Side-chain replacements in a minibinder against a Porphyromonas phosphoesterase

The target was the phosphoesterase PA-phosphatase related protein from Porphyromonas.

Target sequence: MRLFTLFTLALLLLLSPYSRTLAQSSSSDTLAPSPDPLSVLLPGGIFAAYPLHHSDVAIRTTRHSLLGARWRNPYDDHMQFASYGLQLAMRCGGATGRSRTWGEMLTADGIAALGTAAIVLSVKKGVHRMRPDGSTANSFPSGHTATAFLGAELFNLEYGADYPLLARLQYIFATSVAFGRMANNRHWYSDVLWGGLIGVSMAHVGYLVSDLIFGRYIPAVSPEIPDNYFYLSLLCSRHLSGGFGCIGAQIGWQTSSLNYAAEVSLRPDKEHPTLHGDLLVGMPLYQWRYLELRHSYGIGIGYDKATREHSYTHLQAGLEAHPRLHYLDKLGLFLRLHCEPYRQSYLTLGVLLRHRGW

Starting binder sequence: MLLDTFFYIILYKNYKKFVEEGKKDYKKSFPDAPDEAVDKDPEYRRHRRFPRYFPKYIAVNLIAGIIFFKYIFGL

Folding the sequences together gives this model.
């Protein structure tokens, strides 16, 4: 069976309109806990850093100037597993966490690890990116970084509620492994960022699947989501020709009919930095019990000091996906196309976080 | 824009049917739930509230359509 097919099936399961069973179980022992907002924000933060991959050469050059061209340290070869080892060691020592049993924890860990390995190996074989040291054409994405962030996120999902400081230290450690890959000249900056995204994302998939297997996950409509709430979004963009676009943030207001947002974004270019300010309006396209789809339109003004006419108008339109599943009820995703007359179009992908409502 | 406007018009013409079908589907899926529980179901609420918000959705689409047409075709 193709590894891409397994990933596609897992993604379709997460997005599938499954079971109309409302949560008839009111027992807190049977419900999967809502994720910590910081656990959700980390994937969004890593994704928002993606447009910086055009800095890969500049970061390699800086690495050479600081460390010398031939500096190497095998620290990251061994330490990529440290957070996972600590997760296991804590349970051996009697700590309890999110999982009720060893079986639940180990099943989540195993599915996450297999999923991570499948994605990393498949993408390495499909992309054939040459490593910065010139050794092999399997640079994208970084497997060590994926493994380190997988371990940190598995630890955070298991123990983060009861041991929040220790869980946050695991991310500092995983970041040190990521820097080790770049310091060893084995991976580009963008390889490391996408490796981290894959690892963190697959930790969540592993626990979702374990909850389904052990009957803990009840795919019920989240507890009442308010009609009115504020949200914060992070976004990144990519030119349709493959170039770097913008990074930015939104603050938004959801009402029962329309949602409104104000967006600020920046193209960090050395010669032509641009700043964008947008206003957006969104409206529902389709609502399930488990997922709301919305579409949105926006108009904005860009400012580019280096051009004759400094300012320009652009438009955006796109789709928003707002999960209403109990497990994912604070997270949303959006995809928008930006169109600038007489300039390049670009694609924006972002995440949003519902703060709270009234 | 044209497609989602068409979608909203279809929903407007058929919203009573979708409200009734949604209520029947809810009762079939959750026969033990009290009758009032359907009022919190997102699918049912969307269809029941839709006629109130329909003019807003059409107005947004028309305004956006005019702006995008002018912008794309350089008017």
């Amino acid at each position: 069976m193709r590894l891409f097919t397994l990933f596609t099936l897992a993604l379709l399961l997460l997005l599938s309109p499954y079971s109309r069973t409302l949560a008839q179980s009111s027992s807190s022992d049977t419900l999967a806990p809502s994720p910590d907002p910081l656990s959700v924000l980390l994937p969004g933060g890593i994704f928002a850093a993606y447009p910086l991959h055009h800095s890969d050469v500049a970061i390699r050059t800086t690495r050479h100037s600081l460390l010398g061209a031939r500096w190497r340290n095998p620290y990251d070869d061994h330490m990529q597993f440290a957070s996972y080892g600590l997760q296991l060691a804590m349970r051996c020592g009697g700590a309890t966490g999110r999982s009720r049993t060893w079986g639940e924890m180990l099943t989540a860990d195993g599915i996450a690890a297999l999923g991570t390995a499948a994605i990393v190996l498949s993408v390495k074989k499909g992309v054939h990116r040459m490593r910065p040291d010139g050794s092999t054409a399997n640079s994208f994405p970084s497997g060590h970084t994926a493994t380190a962030f997988l371990g940190a996120e598995l630890f955070n999902l298991e123990y983060g509620a009861d041991y929040p400081l220790l869980a946050r230290l695991q991310y500092i450690f995983a970041t040190s492994v990521a820097f080790g890959r770049m310091a060893n000249n084995r991976h580009w900056y963008s390889d490391v960022l996408w490796g981290g995204l894959i690892g963190v994302s697959m930790a969540h998939v592993g626990y979702l699947v374990s909850d389904l297997i052990f009957g803990r996950y009840i795919p019920a409509v989240s507890p009442e989501i308010p009609d009115n709430y504020f949200y914060l979004s992070l976004l990144c963009s990519r030119h349709l020709s493959g170039g770097f676009g913008c990074i930015g943030a939104q603050i938004g207001w959801q009402t029962s009919s329309l949602n409104y947002a104000a967006e600020v974004s920046l193209r960090p270019d050395k010669e032509h930095p641009t700043l964008h300010g947008d206003l957006l309006v969104g409206m529902p396209l389709y609502q399930w019990r488990y997922l709301e789809l919305r579409h949105s339109y926006g108009i904005g003004i860009g400012y580019d000091k280096a051009t004759r006419e400094h300012s320009y108008t652009h438009l955006q339109a796109g789709l928003e996906a707002h999960p209403r599943l109990h497990y994912l009820d604070k997270l949303g995703l959006f995809l928008r196309l930006h169109c600038e007359p007489y300039r390049q179009s670009y694609l924006t992908l972002g995440v949003l976080l519902r703060h709270r409502g009234w | 824009m044209l497609l989602d406007t068409f979608f909203y018009i279809i929903l407007y013409k058929n919203y009573k049917k979708f409200v009734e079908e949604g209520k029947k589907d809810y009762k079939k899926s959750f026969p033990d739930a009290p009758d009032e529980a359907v009022d919190k179901d997102p699918e049912y609420r969307r269809h029941r509230r839709f006629p109130r918000y329909f003019p807003k959705y059409i107005a947004v689409n028309l305004i956006a359509g005019i702006i995008f047409f002018k912008y794309i075709f350089g008017l």

Every structure and binding outcome here came from a prediction, and none was measured.

Round 1. The replacement was D to W at position 25, in the binder's first helix, where the aspartate had no steady contact with the target. Predicted binding was essentially unaffected, and the starting design remained the incumbent. W25 lay against target R289. An indole ring can pair well with arginine, but this contact apparently added little.

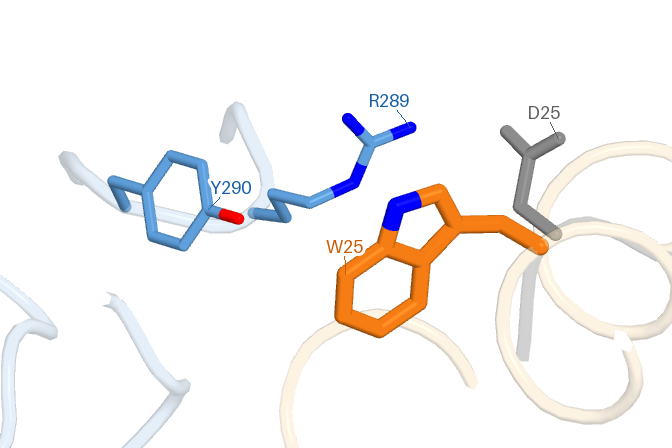
D to W at position 25, with the old binder laid onto the new pose, the old side chain gray, the new one orange, and target R289 and Y290 blue. The close-ups each come from a single predicted structure, whose polar contacts are dashed; the text follows the consensus of the predictions, so the two can differ.

Round 2. F to V at position 7 changed a first-helix residue whose ring rested on target L285. Relative to the incumbent, it was predicted to be neutral for binding, and it was not kept. V7 still reached L285, which suggested that a small hydrophobic group could do about as much there as the phenyl ring.

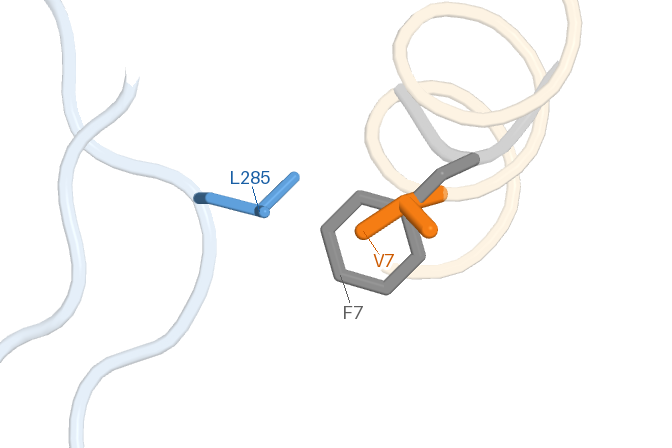
F to V at position 7, shown with target L285.

Round 3. In the binder's third helix, Y to I at position 71 replaced a ring that touched target T313, L315 and P341. Modelled affinity was conserved, so the incumbent stayed. I71 kept T313 and L315 and traded P341 for I299, while binder I72 also met L315. The gains and the loss probably offset each other.

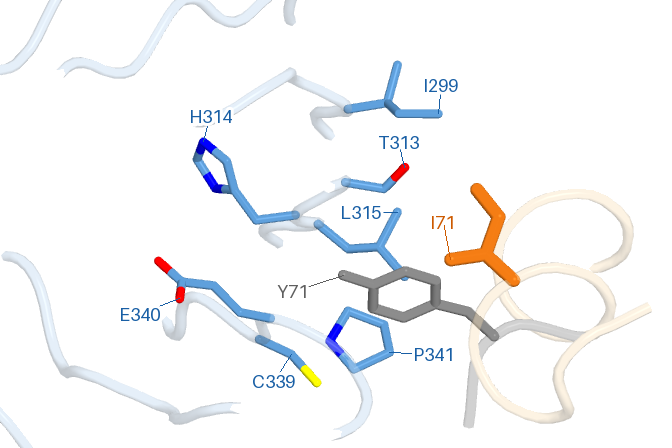
Y to I at position 71, with target residues including I299, T313, L315 and P341.

Round 4. Y to W at position 57 enlarged a third-helix residue that sat against target S257, L258, M283 and P284. Predicted binding suffered, and Y57 was retained. The variant could not be placed reliably on the target, so its contacts were unknown. One possibility was that the two fused rings fitted poorly where tyrosine's single ring had been.

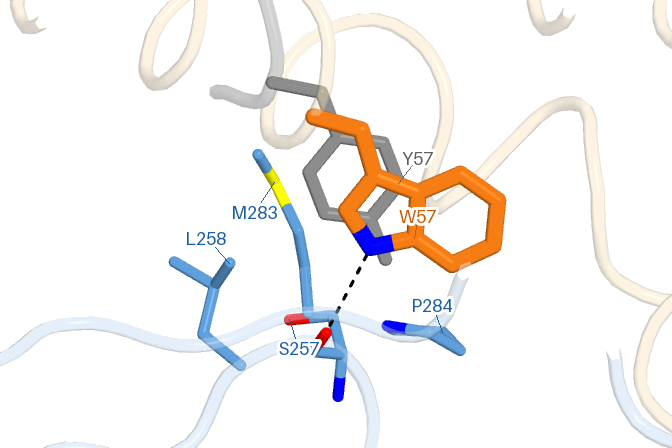
Y to W at position 57, shown with target S257, L258, M283 and P284.

Round 5. S to Q at position 29 lengthened a first-helix side chain that had no consistent partner on the target. The computed effect on binding was neutral, and the serine stayed. Q29 formed a hydrogen bond with target R289. A bond between two flexible polar side chains competes with water, which may be why it brought no clear gain.

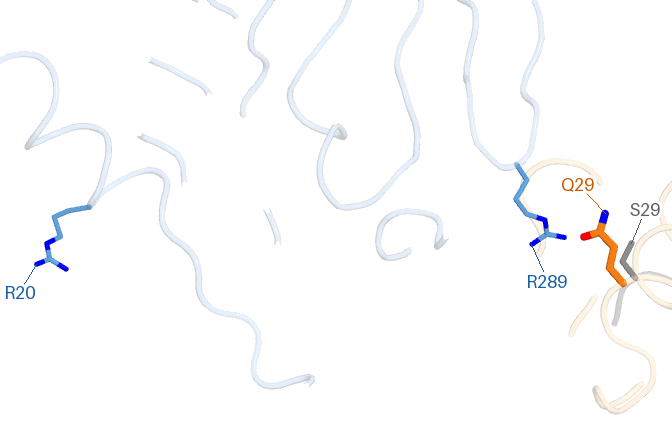
S to Q at position 29, shown with target R20 and R289.

Round 6. A to F at position 64 put a ring in the third helix where a methyl group had touched target Y297. The variant's predicted affinity was about the same, and it was not carried forward. F64 contacted target V281 and G298 as well as Y297. There seemed to be room for a large residue, though no net reward for filling it.

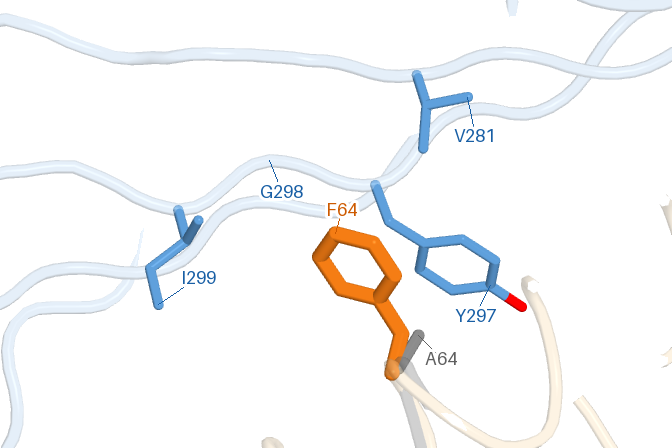
A to F at position 64, shown with target V281, Y297, G298 and I299.

Round 7. Y to M at position 71 exchanged the tyrosine lying on target T313, L315 and P341 for a flexible nonpolar chain. Modelled binding was unaffected, leaving the incumbent in place. Like isoleucine, M71 touched target I299, T313 and L315, and binder I72 and G74 gained backbone hydrogen bonds to target Y342. Together, the two variants suggested that nonpolar bulk was enough here, with or without a ring.

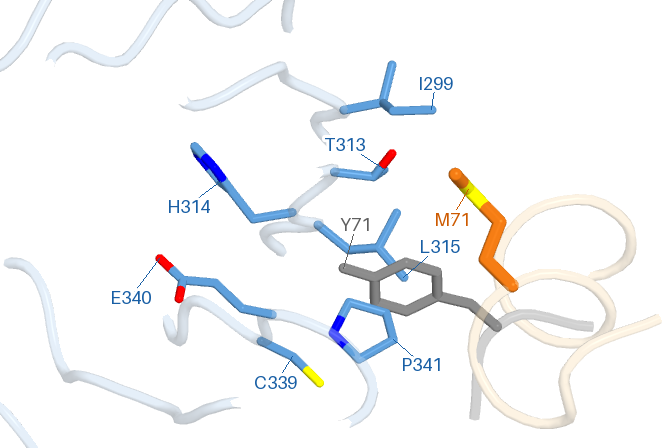
Y to M at position 71, with target residues including I299, T313, L315 and P341.

Round 8. N to H at position 61 altered a third-helix residue that hydrogen-bonded to target Y297. Compared with the incumbent, it was predicted to be detrimental to binding and was dropped. No trustworthy arrangement of the complex emerged. Histidine can also form hydrogen bonds, but its ring may have been too bulky, or wrongly angled, to stand in for the amide.

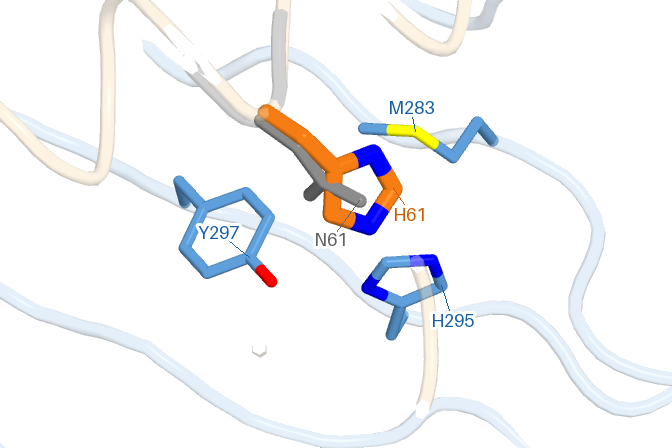
N to H at position 61, shown with target M283, H295 and Y297.

Round 9. Y to I at position 57 put a branched aliphatic side chain in place of the ring that met target S257, L258, M283 and P284. Expected affinity was compromised, so the tyrosine stayed. The binder's placement was too uncertain to read contacts from. Isoleucine is shorter and has no flat face, and it plausibly could not span the same patch.

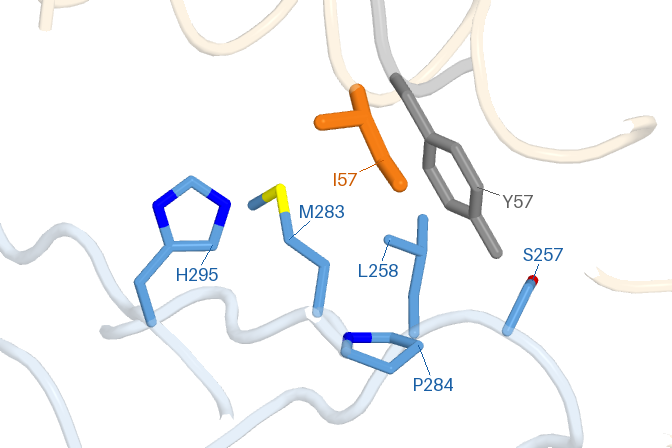
Y to I at position 57, shown with target S257, L258, M283, P284 and H295.

Round 10. Y to L at position 57 replaced the same tyrosine, with its contacts to target S257, L258, M283 and P284. Predicted binding suffered badly, and the incumbent was kept. Again there was no dependable model of the complex, so contacts could not explain why leucine cost so much. With tryptophan, isoleucine and leucine all behind, the site appeared to need tyrosine's shape, or perhaps its hydroxyl, beyond simple hydrophobicity.

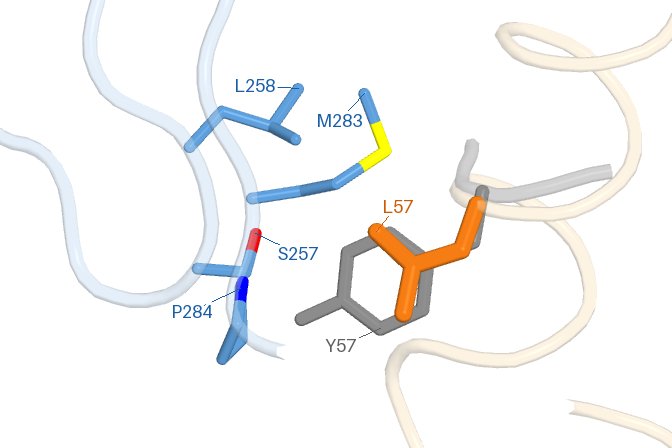
Y to L at position 57, shown with target S257, L258, M283 and P284.

Round 11. F to W at position 7 enlarged the first-helix ring that leaned on target L285. It was predicted to be beneficial for binding, and this variant became the incumbent. W7 kept the contact with L285 and added a hydrogen bond to that residue's backbone. The indole NH is a donor that both phenylalanine and valine lack, which could explain why those two were interchangeable and tryptophan did better.

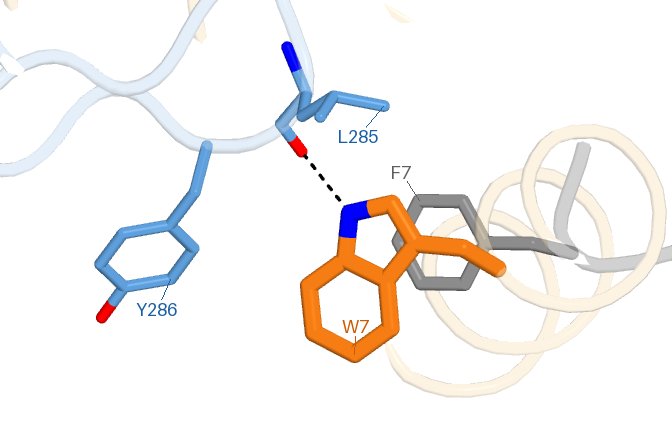
F to W at position 7, shown with target L285 and Y286.

Round 12. On the design carrying W7, K to H at position 56 changed a third-helix lysine that hydrogen-bonded to target S257. Computed affinity was reduced, and K56 was retained. H56 made no lasting contact with the target, and binder Y53 stopped resting against target S256. Histidine was probably too short to reach S257, and losing that bond may have loosened the neighboring turn's hold on the target.

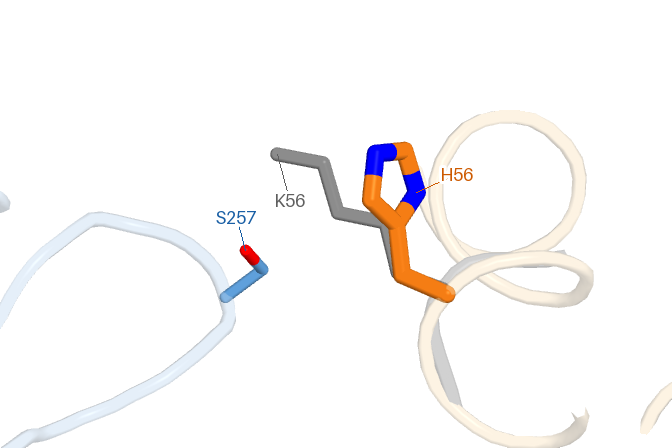
K to H at position 56, shown with target S257.

Round 13. Y to R at position 26 replaced a first-helix tyrosine that only grazed target R289. Modelled binding suffered, so the replacement was discarded. R26 found no steady partner, and binder V60 lost its contact with target Y297. The direct contacts did not explain much. The tyrosine may have supported the binder's own fold, or a positive charge may have been unwelcome near R289.

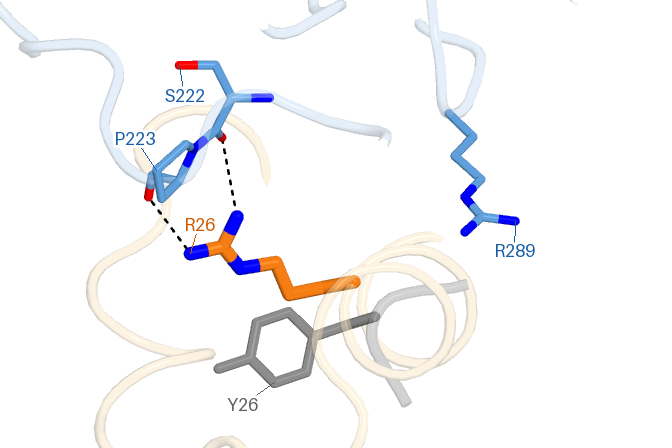
Y to R at position 26, shown with target S222, P223 and R289.

Round 14. D to I at position 4 changed a first-helix aspartate that lay against target H295 and hydrogen-bonded to both H295 and Y297. Relative to the incumbent, it was predicted to benefit binding, and I4 was carried forward with W7. The isoleucine still touched H295, without either hydrogen bond. Elsewhere, binder F30 met target V221, binder R46 met target P284, and binder R45 bonded to the backbone of target I225, while binder V60 lost target L258 and Y297. Burying a carboxylate means stripping away its water, so a nonpolar group may have suited this strand surface better, though the shifts elsewhere could also have contributed.

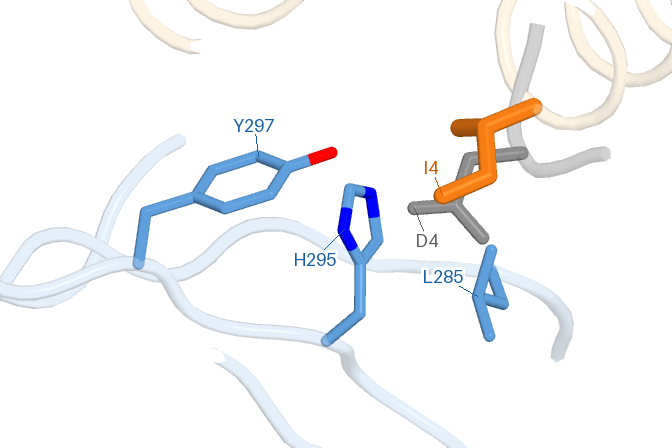
D to I at position 4, shown with target L285, H295 and Y297.

Round 15. N to W at position 61 put an indole where the asparagine had hydrogen-bonded to target Y297. Predicted affinity was severely compromised, and the incumbent stood. The variant had no reliable bound position. Since histidine had also lost ground, the likeliest reading was that this spot had room for a compact polar group and little more.

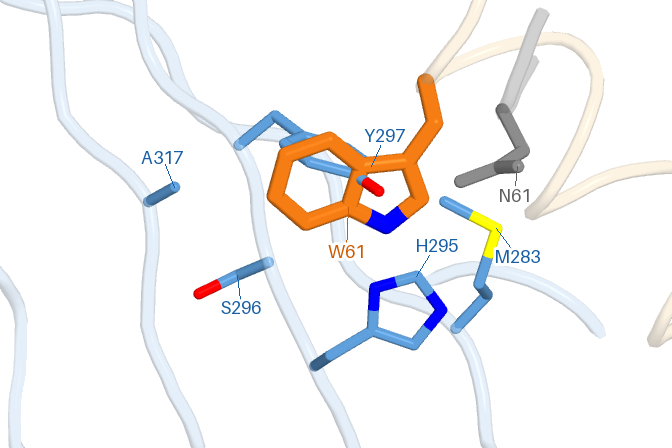
N to W at position 61, with the variant laid onto the earlier design's pose, beside target M283, H295, S296, Y297 and A317.

Round 16. F to D at position 18 exchanged a first-helix ring, which touched target Y286 in the incumbent, for a short acidic side chain. Computed binding suffered, and F18 stayed. D18 had no stable target contact. Binder F30 lost target V221 and P223, and binder D41 lost its salt bridge to target R289, although binder L11, Y15 and F50 gained contacts with target L285, Q287 and P284, respectively. Such scattered changes suggested that the phenylalanine helped to position the binder's helices, beyond any contact of its own.

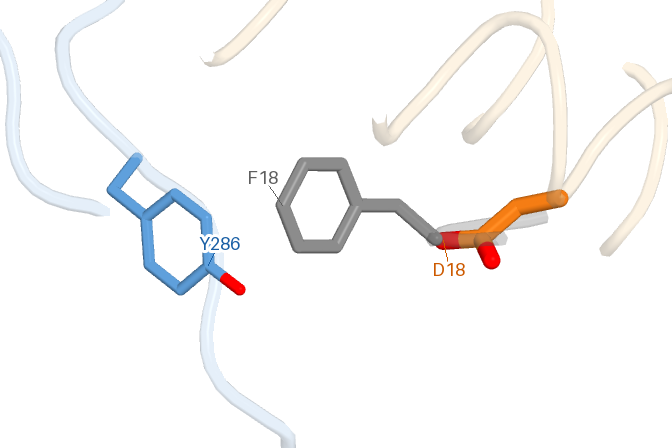
F to D at position 18, shown with target Y286.

Round 17. R to F at position 46 replaced a third-helix arginine that lay along target P284 and Q287, formed a salt bridge with target E292 and sat close to the like charge of target R294. The replacement was predicted to be beneficial, and the variant became the incumbent. F46 rested on target P284, Y286 and Q287. Binder I4 gained target L285, and binder D25 and S29 gained a salt bridge and a hydrogen bond, respectively, to target R289. Meanwhile, binder F18, F30 and E43 stopped lying against target Y286, P223 and R289, in that order. Covering this patch with a ring and removing the repulsion from R294 probably outweighed the lost salt bridge.

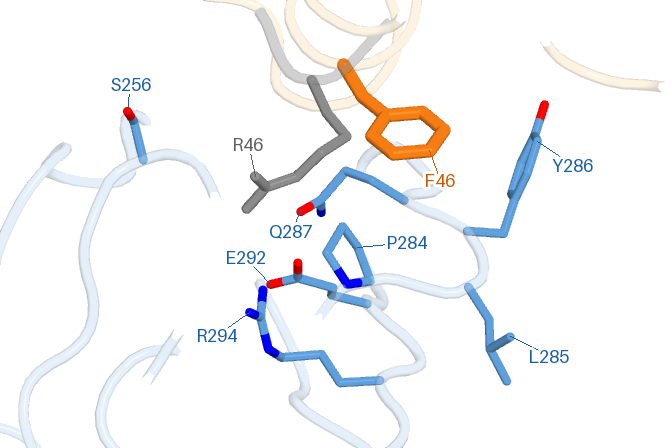
R to F at position 46, with target residues including P284, Y286, Q287, E292 and R294.

The best design overall combined D to I at position 4, F to W at position 7 and R to F at position 46. Its predicted binding ranked far above that of the starting design, and its interface was modelled with confidence.

Final binder sequence: MLLITFWYIILYKNYKKFVEEGKKDYKKSFPDAPDEAVDKDPEYRFHRRFPRYFPKYIAVNLIAGIIFFKYIFGL

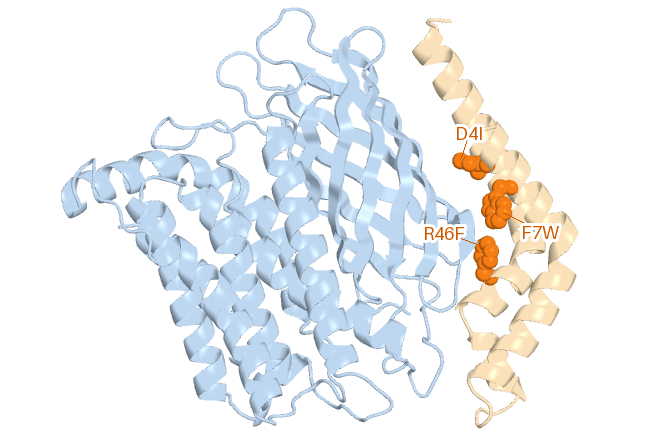
The whole final complex, with the target pale blue, the binder pale orange, and the side chains that differ from the start as orange spheres.

For this target, the predictions favored a binder that covered the strands around target M283 to Q287, H295 and Y297 with nonpolar and aromatic side chains. That meant isoleucine at binder position 4 against target L285 and H295, tryptophan at position 7 bonding to the L285 backbone, and phenylalanine at position 46 over target P284, Y286 and Q287. At positions 4 and 46, these were preferred even to charged residues that made hydrogen bonds or a salt bridge.

The predictions also favored keeping three residues in the binder's third helix: Y57 against target S257, L258, M283 and P284, the compact N61 bonded to target Y297, and the long K56 reaching target S257. Binder F18 and Y26 were worth keeping too, possibly for the fold. Binder Y8, V60 and F68 added to the strand contacts, while binder R45 and R49 paired with target D227 and binder D41 with target R289, but none of these was varied.

Binder position 71 accepted other nonpolar side chains and position 64 accepted a ring, both without predicted gain, and reaching for target R289 with larger residues at positions 25 or 29 made no clear difference. What the predictions disfavored was tryptophan or a branched aliphatic residue at position 57, a ring at 61, the shorter histidine at 56, and trading the aromatic residues at 18 and 26 for charged ones.